Designing a nanobody against mitochondrial thioredoxin

The target is mitochondrial thioredoxin: MAQRLLLGRFLTSVISRKPPQGVWASLTSKTLQTPQYNAGGLTVMPSPARTVHTTRVCLTTFNVQDGPDFQDRVVNSETPVVVDFHAQWCGPCKILGPRLEKMVAKQHGKVVMAKVDIDDHTDLAIEYEVSAVPTVLAIKNGDVVDKFVGIKDEDQLEAFLKKLIG

The starting nanobody, numbered sequentially along its chain, is: DVQLVESGGGLVQAGGSLGLSCAASGTDAEFYDMGWYRQAPGKQREMVATSSFDGGTNYADSAKGRFTISRDNAKNTVYLQMNSLKPEDTAVYYCNYSIRLRPYGSEDYWGQGTQVTVSS

Modelled complex:
């Protein structure tokens, strides 16, 4: 009885881990085309395998989609986040955004950048008291720990990020 | 502080041409929408041409086909080339630099104005 239950739990655990297969699935870009996965009719491979070519730069910057996305990826982030509030009609935002993104990429994942369009996310702009753009917030452990309004040069941005990473 | 200095105004005969320029100091011109406005005696100031920070241009109907706005961000300068001038174009011409940092409004800077007089 107990050993059968243990074996059953073991087998179930193995199945729910399925991955001893497992490992090759993670080593091979998730195609279910590898041995005997149910293809599920989705040649998942055709597109996504190539998407794992994303550089770390792409992984360190994202556009906020909605309030829950902000909560999850900014407020609850284990990594410090710089939040760039911007708008399409804001000339200085067109300069700061790419510059900040470049400087964040140099930190090799020690900080991430969230971009918030204030016209798409008016509630976030109100909540964080953003009345002018560009505005950048530094958020660590869910708390705003630093802020600036306007443009900064690369040396100033480096200092801002180093202080945040700290 | 932002300062704007217009030049190029003067007296010209109808059918002639005149080029205006407006140089800015104390700022980086690539952040700004730029424009030319004019005010004839007894009339309200009206837009003549604008150049947005993203490269778009807009012209008053009275200026289309005759006037060309251009900008040189490296020189912090906006230009207005005026061709086929008419007596009705006689006015004080003002340059404007405008920046929008807030949803509800712009910060505007104006030059002192330069007189353009078109004789018949």
């Amino acid at each position: 009885m107990a050993q059968r239950l243990l074996l059953g739990r073991f087998l179930t655990s193995v199945i729910s881990r399925k991955p001893p297969q497992g490992v090759w699935a993670s080593l091979t870009s998730k195609t279910l085309q590898t041995p005997q996965y149910n293809a599920g009719g989705l040649t998942v491979m055709p597109s996504p395998a190539r998407t794992v070519h994303t550089t770390r730069v792409c992984l360190t910057t994202f556009n906020v989609q909605d309030g829950p996305d902000f909560q999850d990826r900014v407020v609850n982030s284990e990594t410090p986040v710089v939040v760039d509030f911007h708008a399409q009609w804001c000339g200085p935002c067109k300069i700061l955004g790419p510059r900040l993104e470049k400087m964040v990429a140099k930190q090799h994942g020690k900080v991430v950048m969230a971009k918030v369009d204030i016209d798409d996310h008016t509630d976030l702009a109100i909540e964080y008291e953003v009345s002018a753009v560009p505005t950048v917030l530094a958020i660590k452990n869910g708390d705003v720990v630093d802020k600036f309004v306007g443009i900064k040069d690369e040396d100033q941005l480096e200092a801002f990020l180093k202080k945040l990473i700290g | 502080d932002v300062q704007l200095v217009e030049s190029g105004g003067g007296l010209v005969q109808a059918g002639g041409s005149l080029g205006l320029s407006c140089a800015a100091s104390g700022t980086d011109a690539e952040f700004y929408d730029m424009g030319w406005y004019r005010q004839a005696p007894g009339k309200q100031r009206e837009m003549v041409a604008t150049s947005s920070f993203d490269g778009g241009t807009n012209y008053a109907d009275s200026a289309k086909g005759r006037f060309t706005i251009s900008r040189d961000n490296a020189k912090n300068t906006v230009y207005l080339q005026m061709n086929s001038l008419k007596p009705e174009d006689t006015a004080v011409y003002y340059c404007n630099y405008s920046i929008r940092l807030r949803p509800y409004g712009s910060e505007d800077y104006w030059g002192q104005g330069t007189q353009v007089t078109v004789s018949s």

Every structure and binding outcome here is computed, and nothing has been measured.

We begin with R100M, R102L and P103E in the binder's CDR3, and the variant ranks far worse than the starting design, our baseline. Originally, R100 and P103 rest against target W89, and R102 against target A132. Afterwards, the model cannot place the binder reliably. A charged glutamate may be a poor substitute for proline beside a tryptophan.

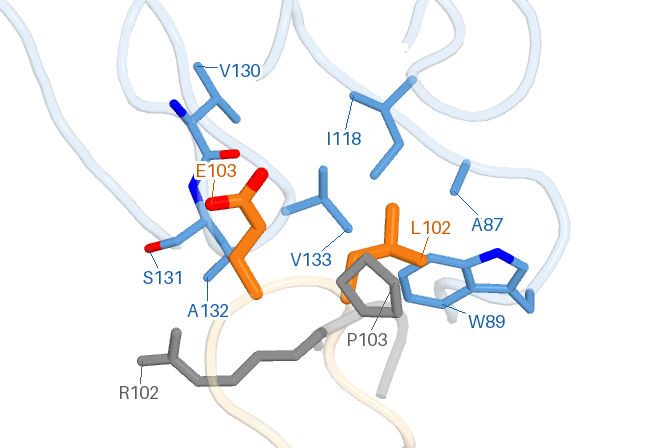
R102L and P103E are overlaid on the baseline pose near target W89 and A132, with old side chains gray, new ones orange and target residues blue. Only one of the repeated predictions is pictured each time, with dashes for its possible hydrogen bonds; the text goes by what most predictions agree on, which may be fewer bonds.

Next, F53Y, R100M and P103V are predicted to be severely damaging. In the baseline, F53 of CDR2 lies against target W89, C90, G91 and K94. All three substitutions therefore alter partners of W89, which may be why no dependable binding mode emerges.

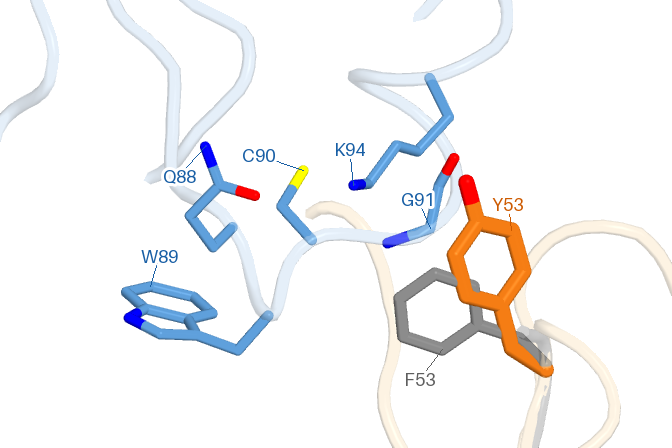
F53Y is overlaid on the baseline pose beside target W89, C90, G91 and K94.

With F31L and R100G, the modelled interaction gets much weaker. F31, in CDR1, normally covers a nonpolar patch formed by target P92, I95 and I151. Leucine offers less surface, while glycine removes the side chain that meets target W89. Either loss could account for the now uncertain pose.

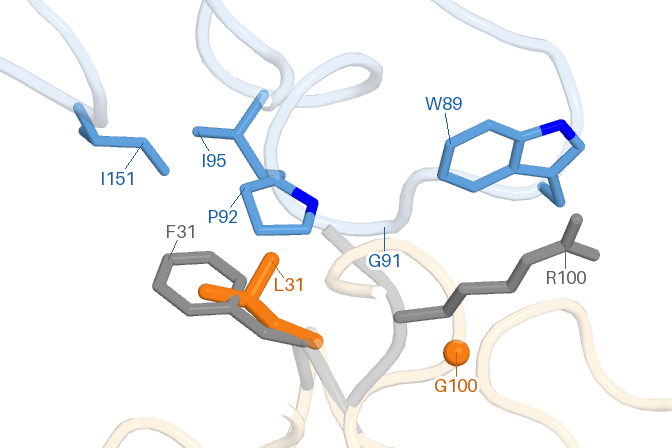
F31L and R100G are superposed on the baseline pose near target W89, P92, I95 and I151.

The pair E30M and F53T ranks worse. Baseline E30 touches target I95, but the variant has no trustworthy placement to compare. Threonine is probably too small to reproduce the broad contact that F53 makes around target W89.

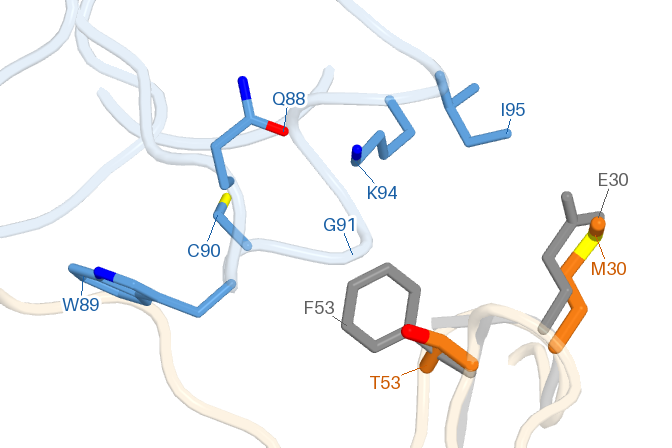
F53T and E30M appear on the baseline pose with target W89, K94 and I95.

Combining E30L, F53Y and I99K makes the nanobody far less likely to bind, by the model. Binder I99, in CDR3, ordinarily sits against target P92, so lysine may bring charge into a nonpolar contact. The complex is now too uncertain to separate that effect from the other two.

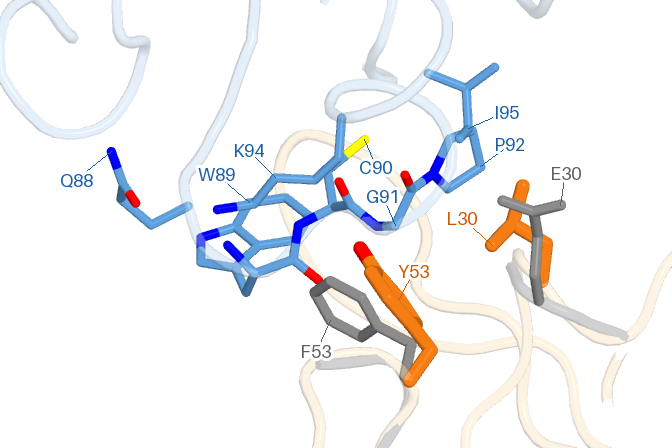
F53Y and E30L are laid over the baseline pose near target W89, K94 and I95.

F53R, I99E and R100I are predicted to be strongly deleterious. Charged residues replace hydrophobic partners of target W89 and P92, and the long arginine beside W89 becomes short and branched. No convincing arrangement results, perhaps because burying charges means stripping away their water.

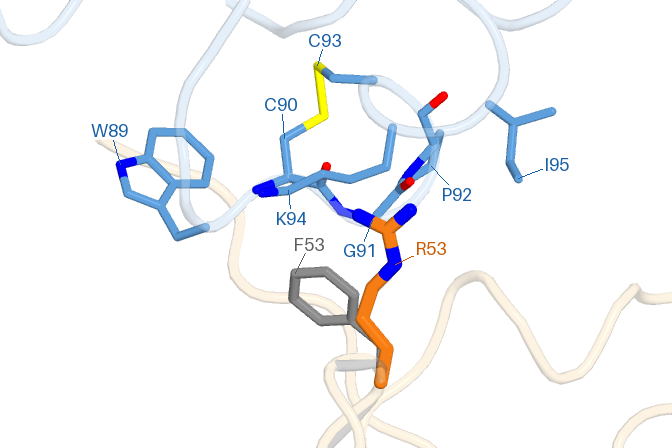
F53R is set on the baseline pose beside target W89 through I95.

Now take F31Y with R100G, which ranks far worse. Tyrosine keeps an aromatic ring for target P92, I95 and I151, whereas glycine leaves no side chain for target W89 and can loosen the loop. Glycine seems the likelier cause, though there is no reliable structure to confirm it.

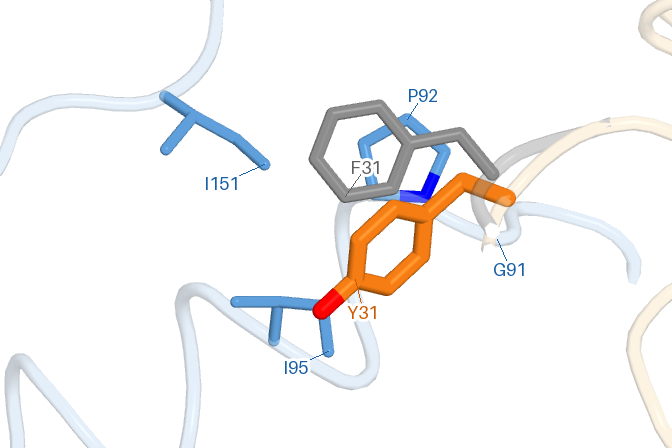
F31Y is overlaid on the baseline pose with target P92, I95 and I151.

When we pair R100M with P103Y, the modelled interaction weakens sharply. Both original residues contact target W89, and without them the model cannot settle on a pose. Methionine and tyrosine often get along with tryptophan, so shape may matter here, along with the rigidity of proline.

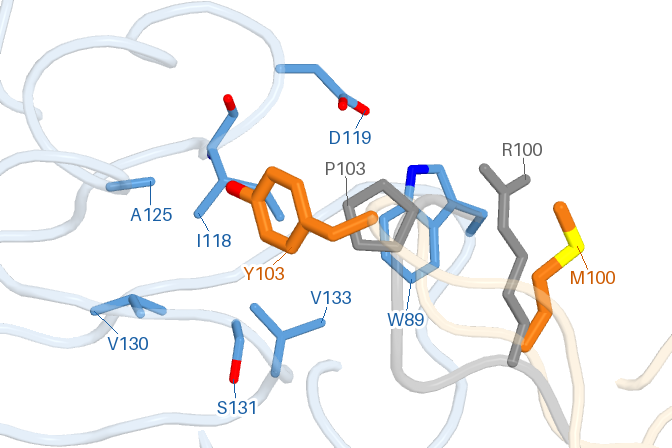
P103Y and R100M are superposed on the baseline pose near target W89, S131 and V133.

R100F, L101K and R102W together are predicted to be highly damaging. Baseline L101 leans on target P92 and forms a backbone-to-backbone hydrogen bond with target V133, while its neighbours meet target W89 and A132. The variant cannot be positioned with confidence, possibly because a lysine flanked by bulky rings disturbs that close approach.

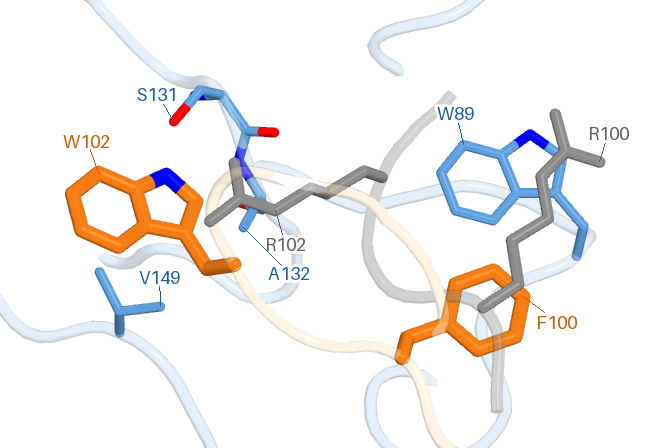
R102W and R100F appear on the baseline pose beside target W89, S131 and A132.

With F53L and L101F, binding is much less likely by the model, so the starting design remains our baseline. The former contacts around target W89, P92 and V133 can no longer be assigned. Both positions stay hydrophobic, which suggests that hydrophobicity alone is insufficient.

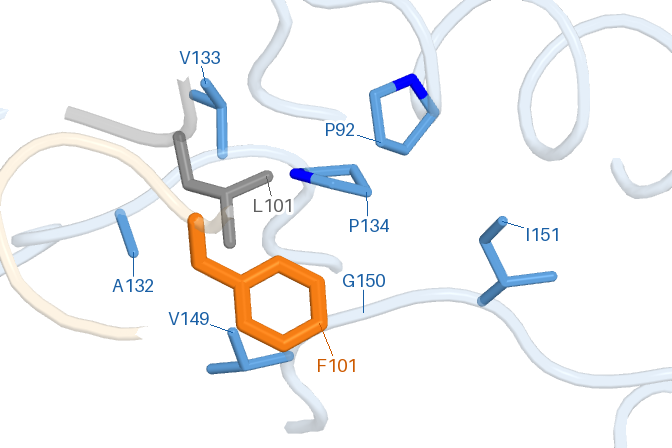
L101F is shown with target P92, V133, P134 and I151.

The combination F31Y, L101Y and R102S ranks better and becomes the baseline. Y31 retains the contacts with target P92, I95 and I151. Y101 still meets target P92 and keeps the backbone bond to target V133. S102 gives up target A132 and only grazes target W89 and S131. These contacts do not explain the gain, and no single substitution can claim it. But tyrosine can evidently be accommodated at binder position 31, which points to R100G in the earlier pairing.

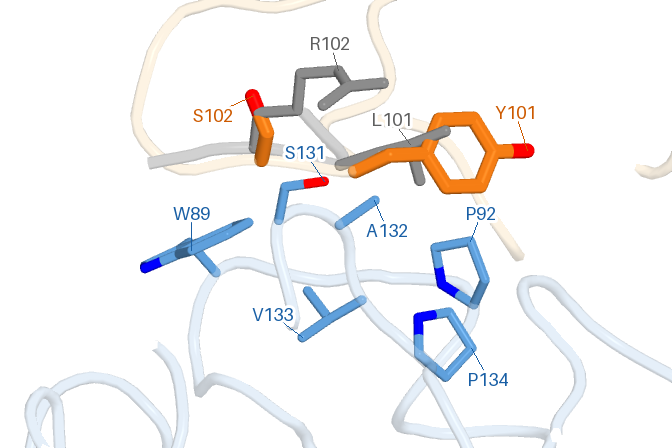
L101Y and R102S are shown with target W89, P92, S131 and V133.

From this baseline, F53R and Y101R make the modelled interaction far weaker. The rings that meet target W89 and P92 both become flexible, charged side chains, and the binder's placement turns uncertain. This largely nonpolar surface probably offers those charges little compensation.

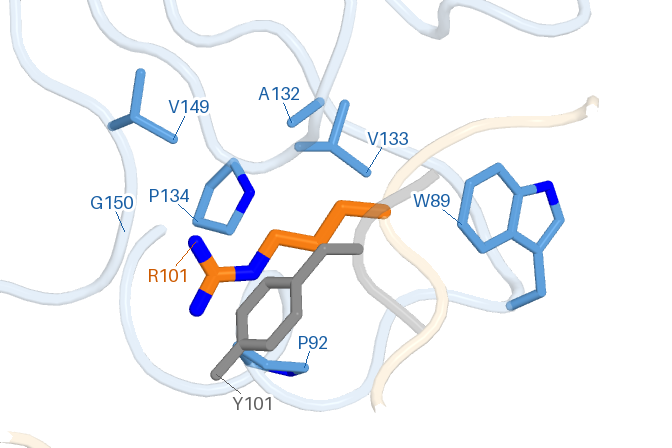
Y101R is shown near target W89, P92 and V133.

E30R, Y31I and M34V, all in CDR1, are predicted to be deleterious. The binder moves, and its residue 30 loses steady contact with target I95. I31 touches target G91 and P92 but no longer reaches I95 or I151, while binder residue 34 has no consistent contact before or after. Reduced coverage of the nonpolar patch is a plausible cause.

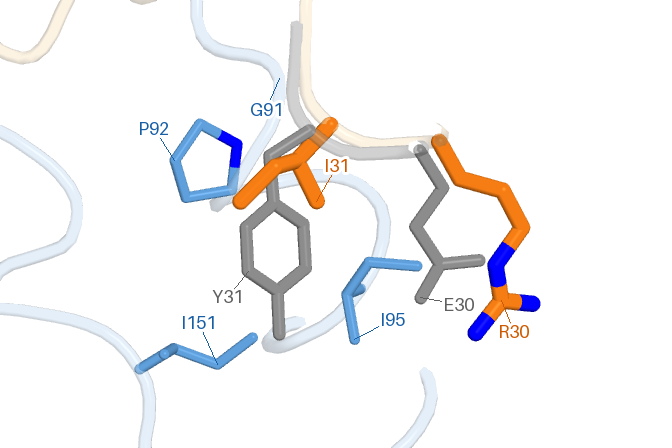
Y31I and E30R are drawn with target G91, P92, I95 and I151.

A variant carrying F53L, R100K and S102L ranks far worse. All three baseline residues touch target W89, the serine only lightly, and their replacements yield no credible pose. Lysine preserves the charge of arginine but lacks its flat guanidinium group, which may matter beside tryptophan. Losing the F53 ring could equally be responsible.

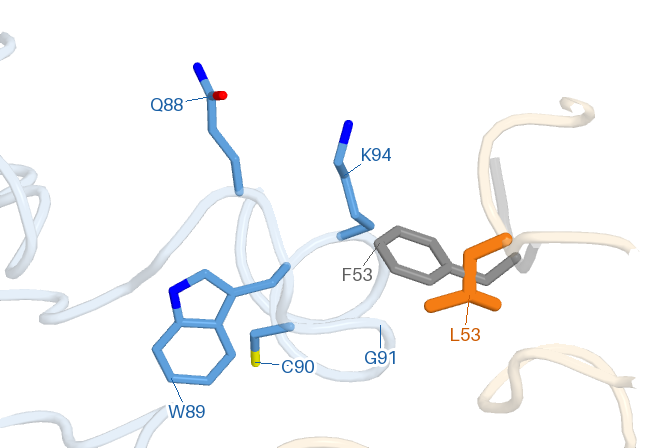
F53L is laid over the baseline pose near target W89, C90, G91 and K94.

E30R with I99V is predicted to be advantageous, and we carry both into the baseline. The binder repositions, with R30 against target I95 as the glutamate was, and the smaller V99 still against target P92. Binder R30 also lies near target R99, where like charges should repel, so the contacts give no obvious reason for the improvement. Since E30R also appears in a variant that ranks worse, its effect may depend on its companions.

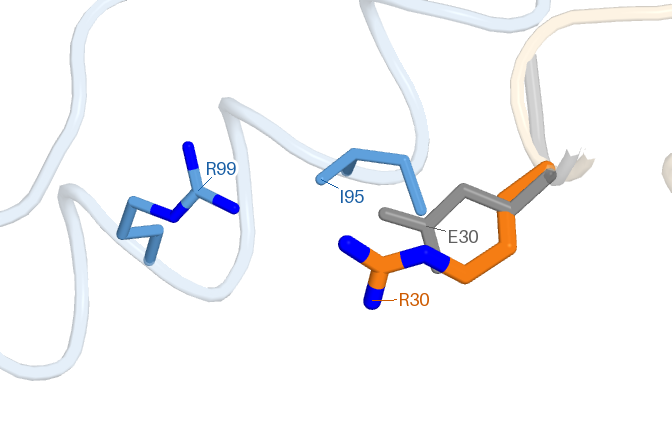
E30R is shown near target I95 and R99, with the old binder laid onto the new pose.

Y31S and R100S leave the nanobody far less likely to bind, according to the model. Y31 spans target P92, I95 and I151, and R100 lies against target W89. Small polar serines presumably cannot fill either space, and no well-defined complex is predicted.

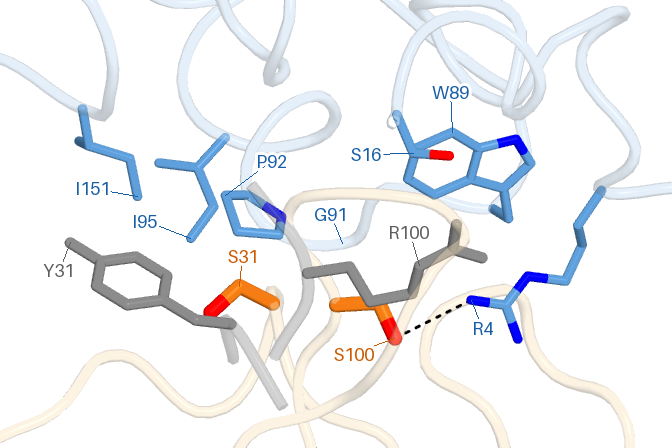
Y31S and R100S are drawn with target W89, P92, I95 and I151.

For R30E with Y101D, the prediction is strongly deleterious. The baseline contacts with target I95, P92 and V133 give way to an unreliable pose. Earlier baselines accommodate E30, so suspicion falls on aspartate, which puts a short, charged side chain in place of the ring beside target P92.

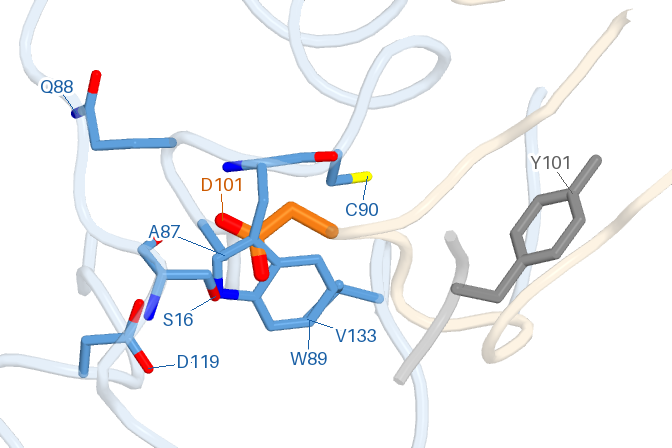
Y101D is superposed on the baseline pose near target W89, C90 and V133.

S52N, S102T and Y104K are predicted to be neutral, and the baseline stands. T102 settles against target A132, replacing the serine's glancing contacts with target W89 and S131. Binder positions 52 and 104 make no lasting contact in either form, which may explain their tolerance.

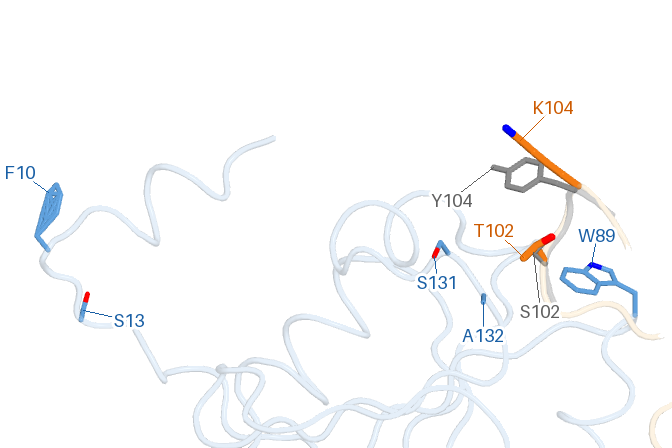
S102T and Y104K are shown with target W89, S131 and A132.

The best design overall carries E30R, F31Y, I99V, L101Y and R102S. It ranks far better than the start, and its interface is predicted with moderate confidence.

Its sequence is: DVQLVESGGGLVQAGGSLGLSCAASGTDARYYDMGWYRQAPGKQREMVATSSFDGGTNYADSAKGRFTISRDNAKNTVYLQMNSLKPEDTAVYYCNYSVRYSPYGSEDYWGQGTQVTVSS

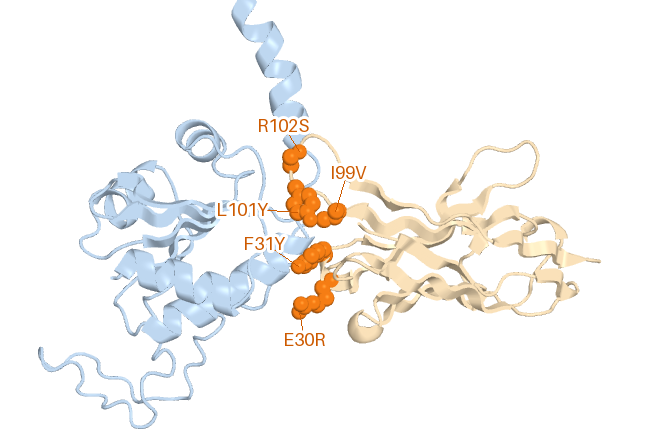
The whole final complex has the target in pale blue and the binder in pale orange, with substituted side chains as orange spheres.

So what does this target want? The predictions favor a binder that covers target W89 and the nonpolar surface at P92, I95 and I151. Around the tryptophan, they favor the binder's aromatic F53, long, flat-tipped R100 and rigid P103; every variant that alters any of these ranks worse. Around target P92, they favor tyrosines at binder positions 31 and 101 and a compact hydrophobic residue at 99, with the backbone of 101 hydrogen-bonded to target V133.

There is more freedom at the edges: binder position 30 can meet target I95 as arginine or glutamate, 102 accepts a small polar residue, and 52 and 104 tolerate the replacements tried. The predictions argue against charge at binder positions 53, 99 and 101, and against smaller side chains at 31, 53 and 100. Because the substitutions always come in groups, each of these preferences remains an inference.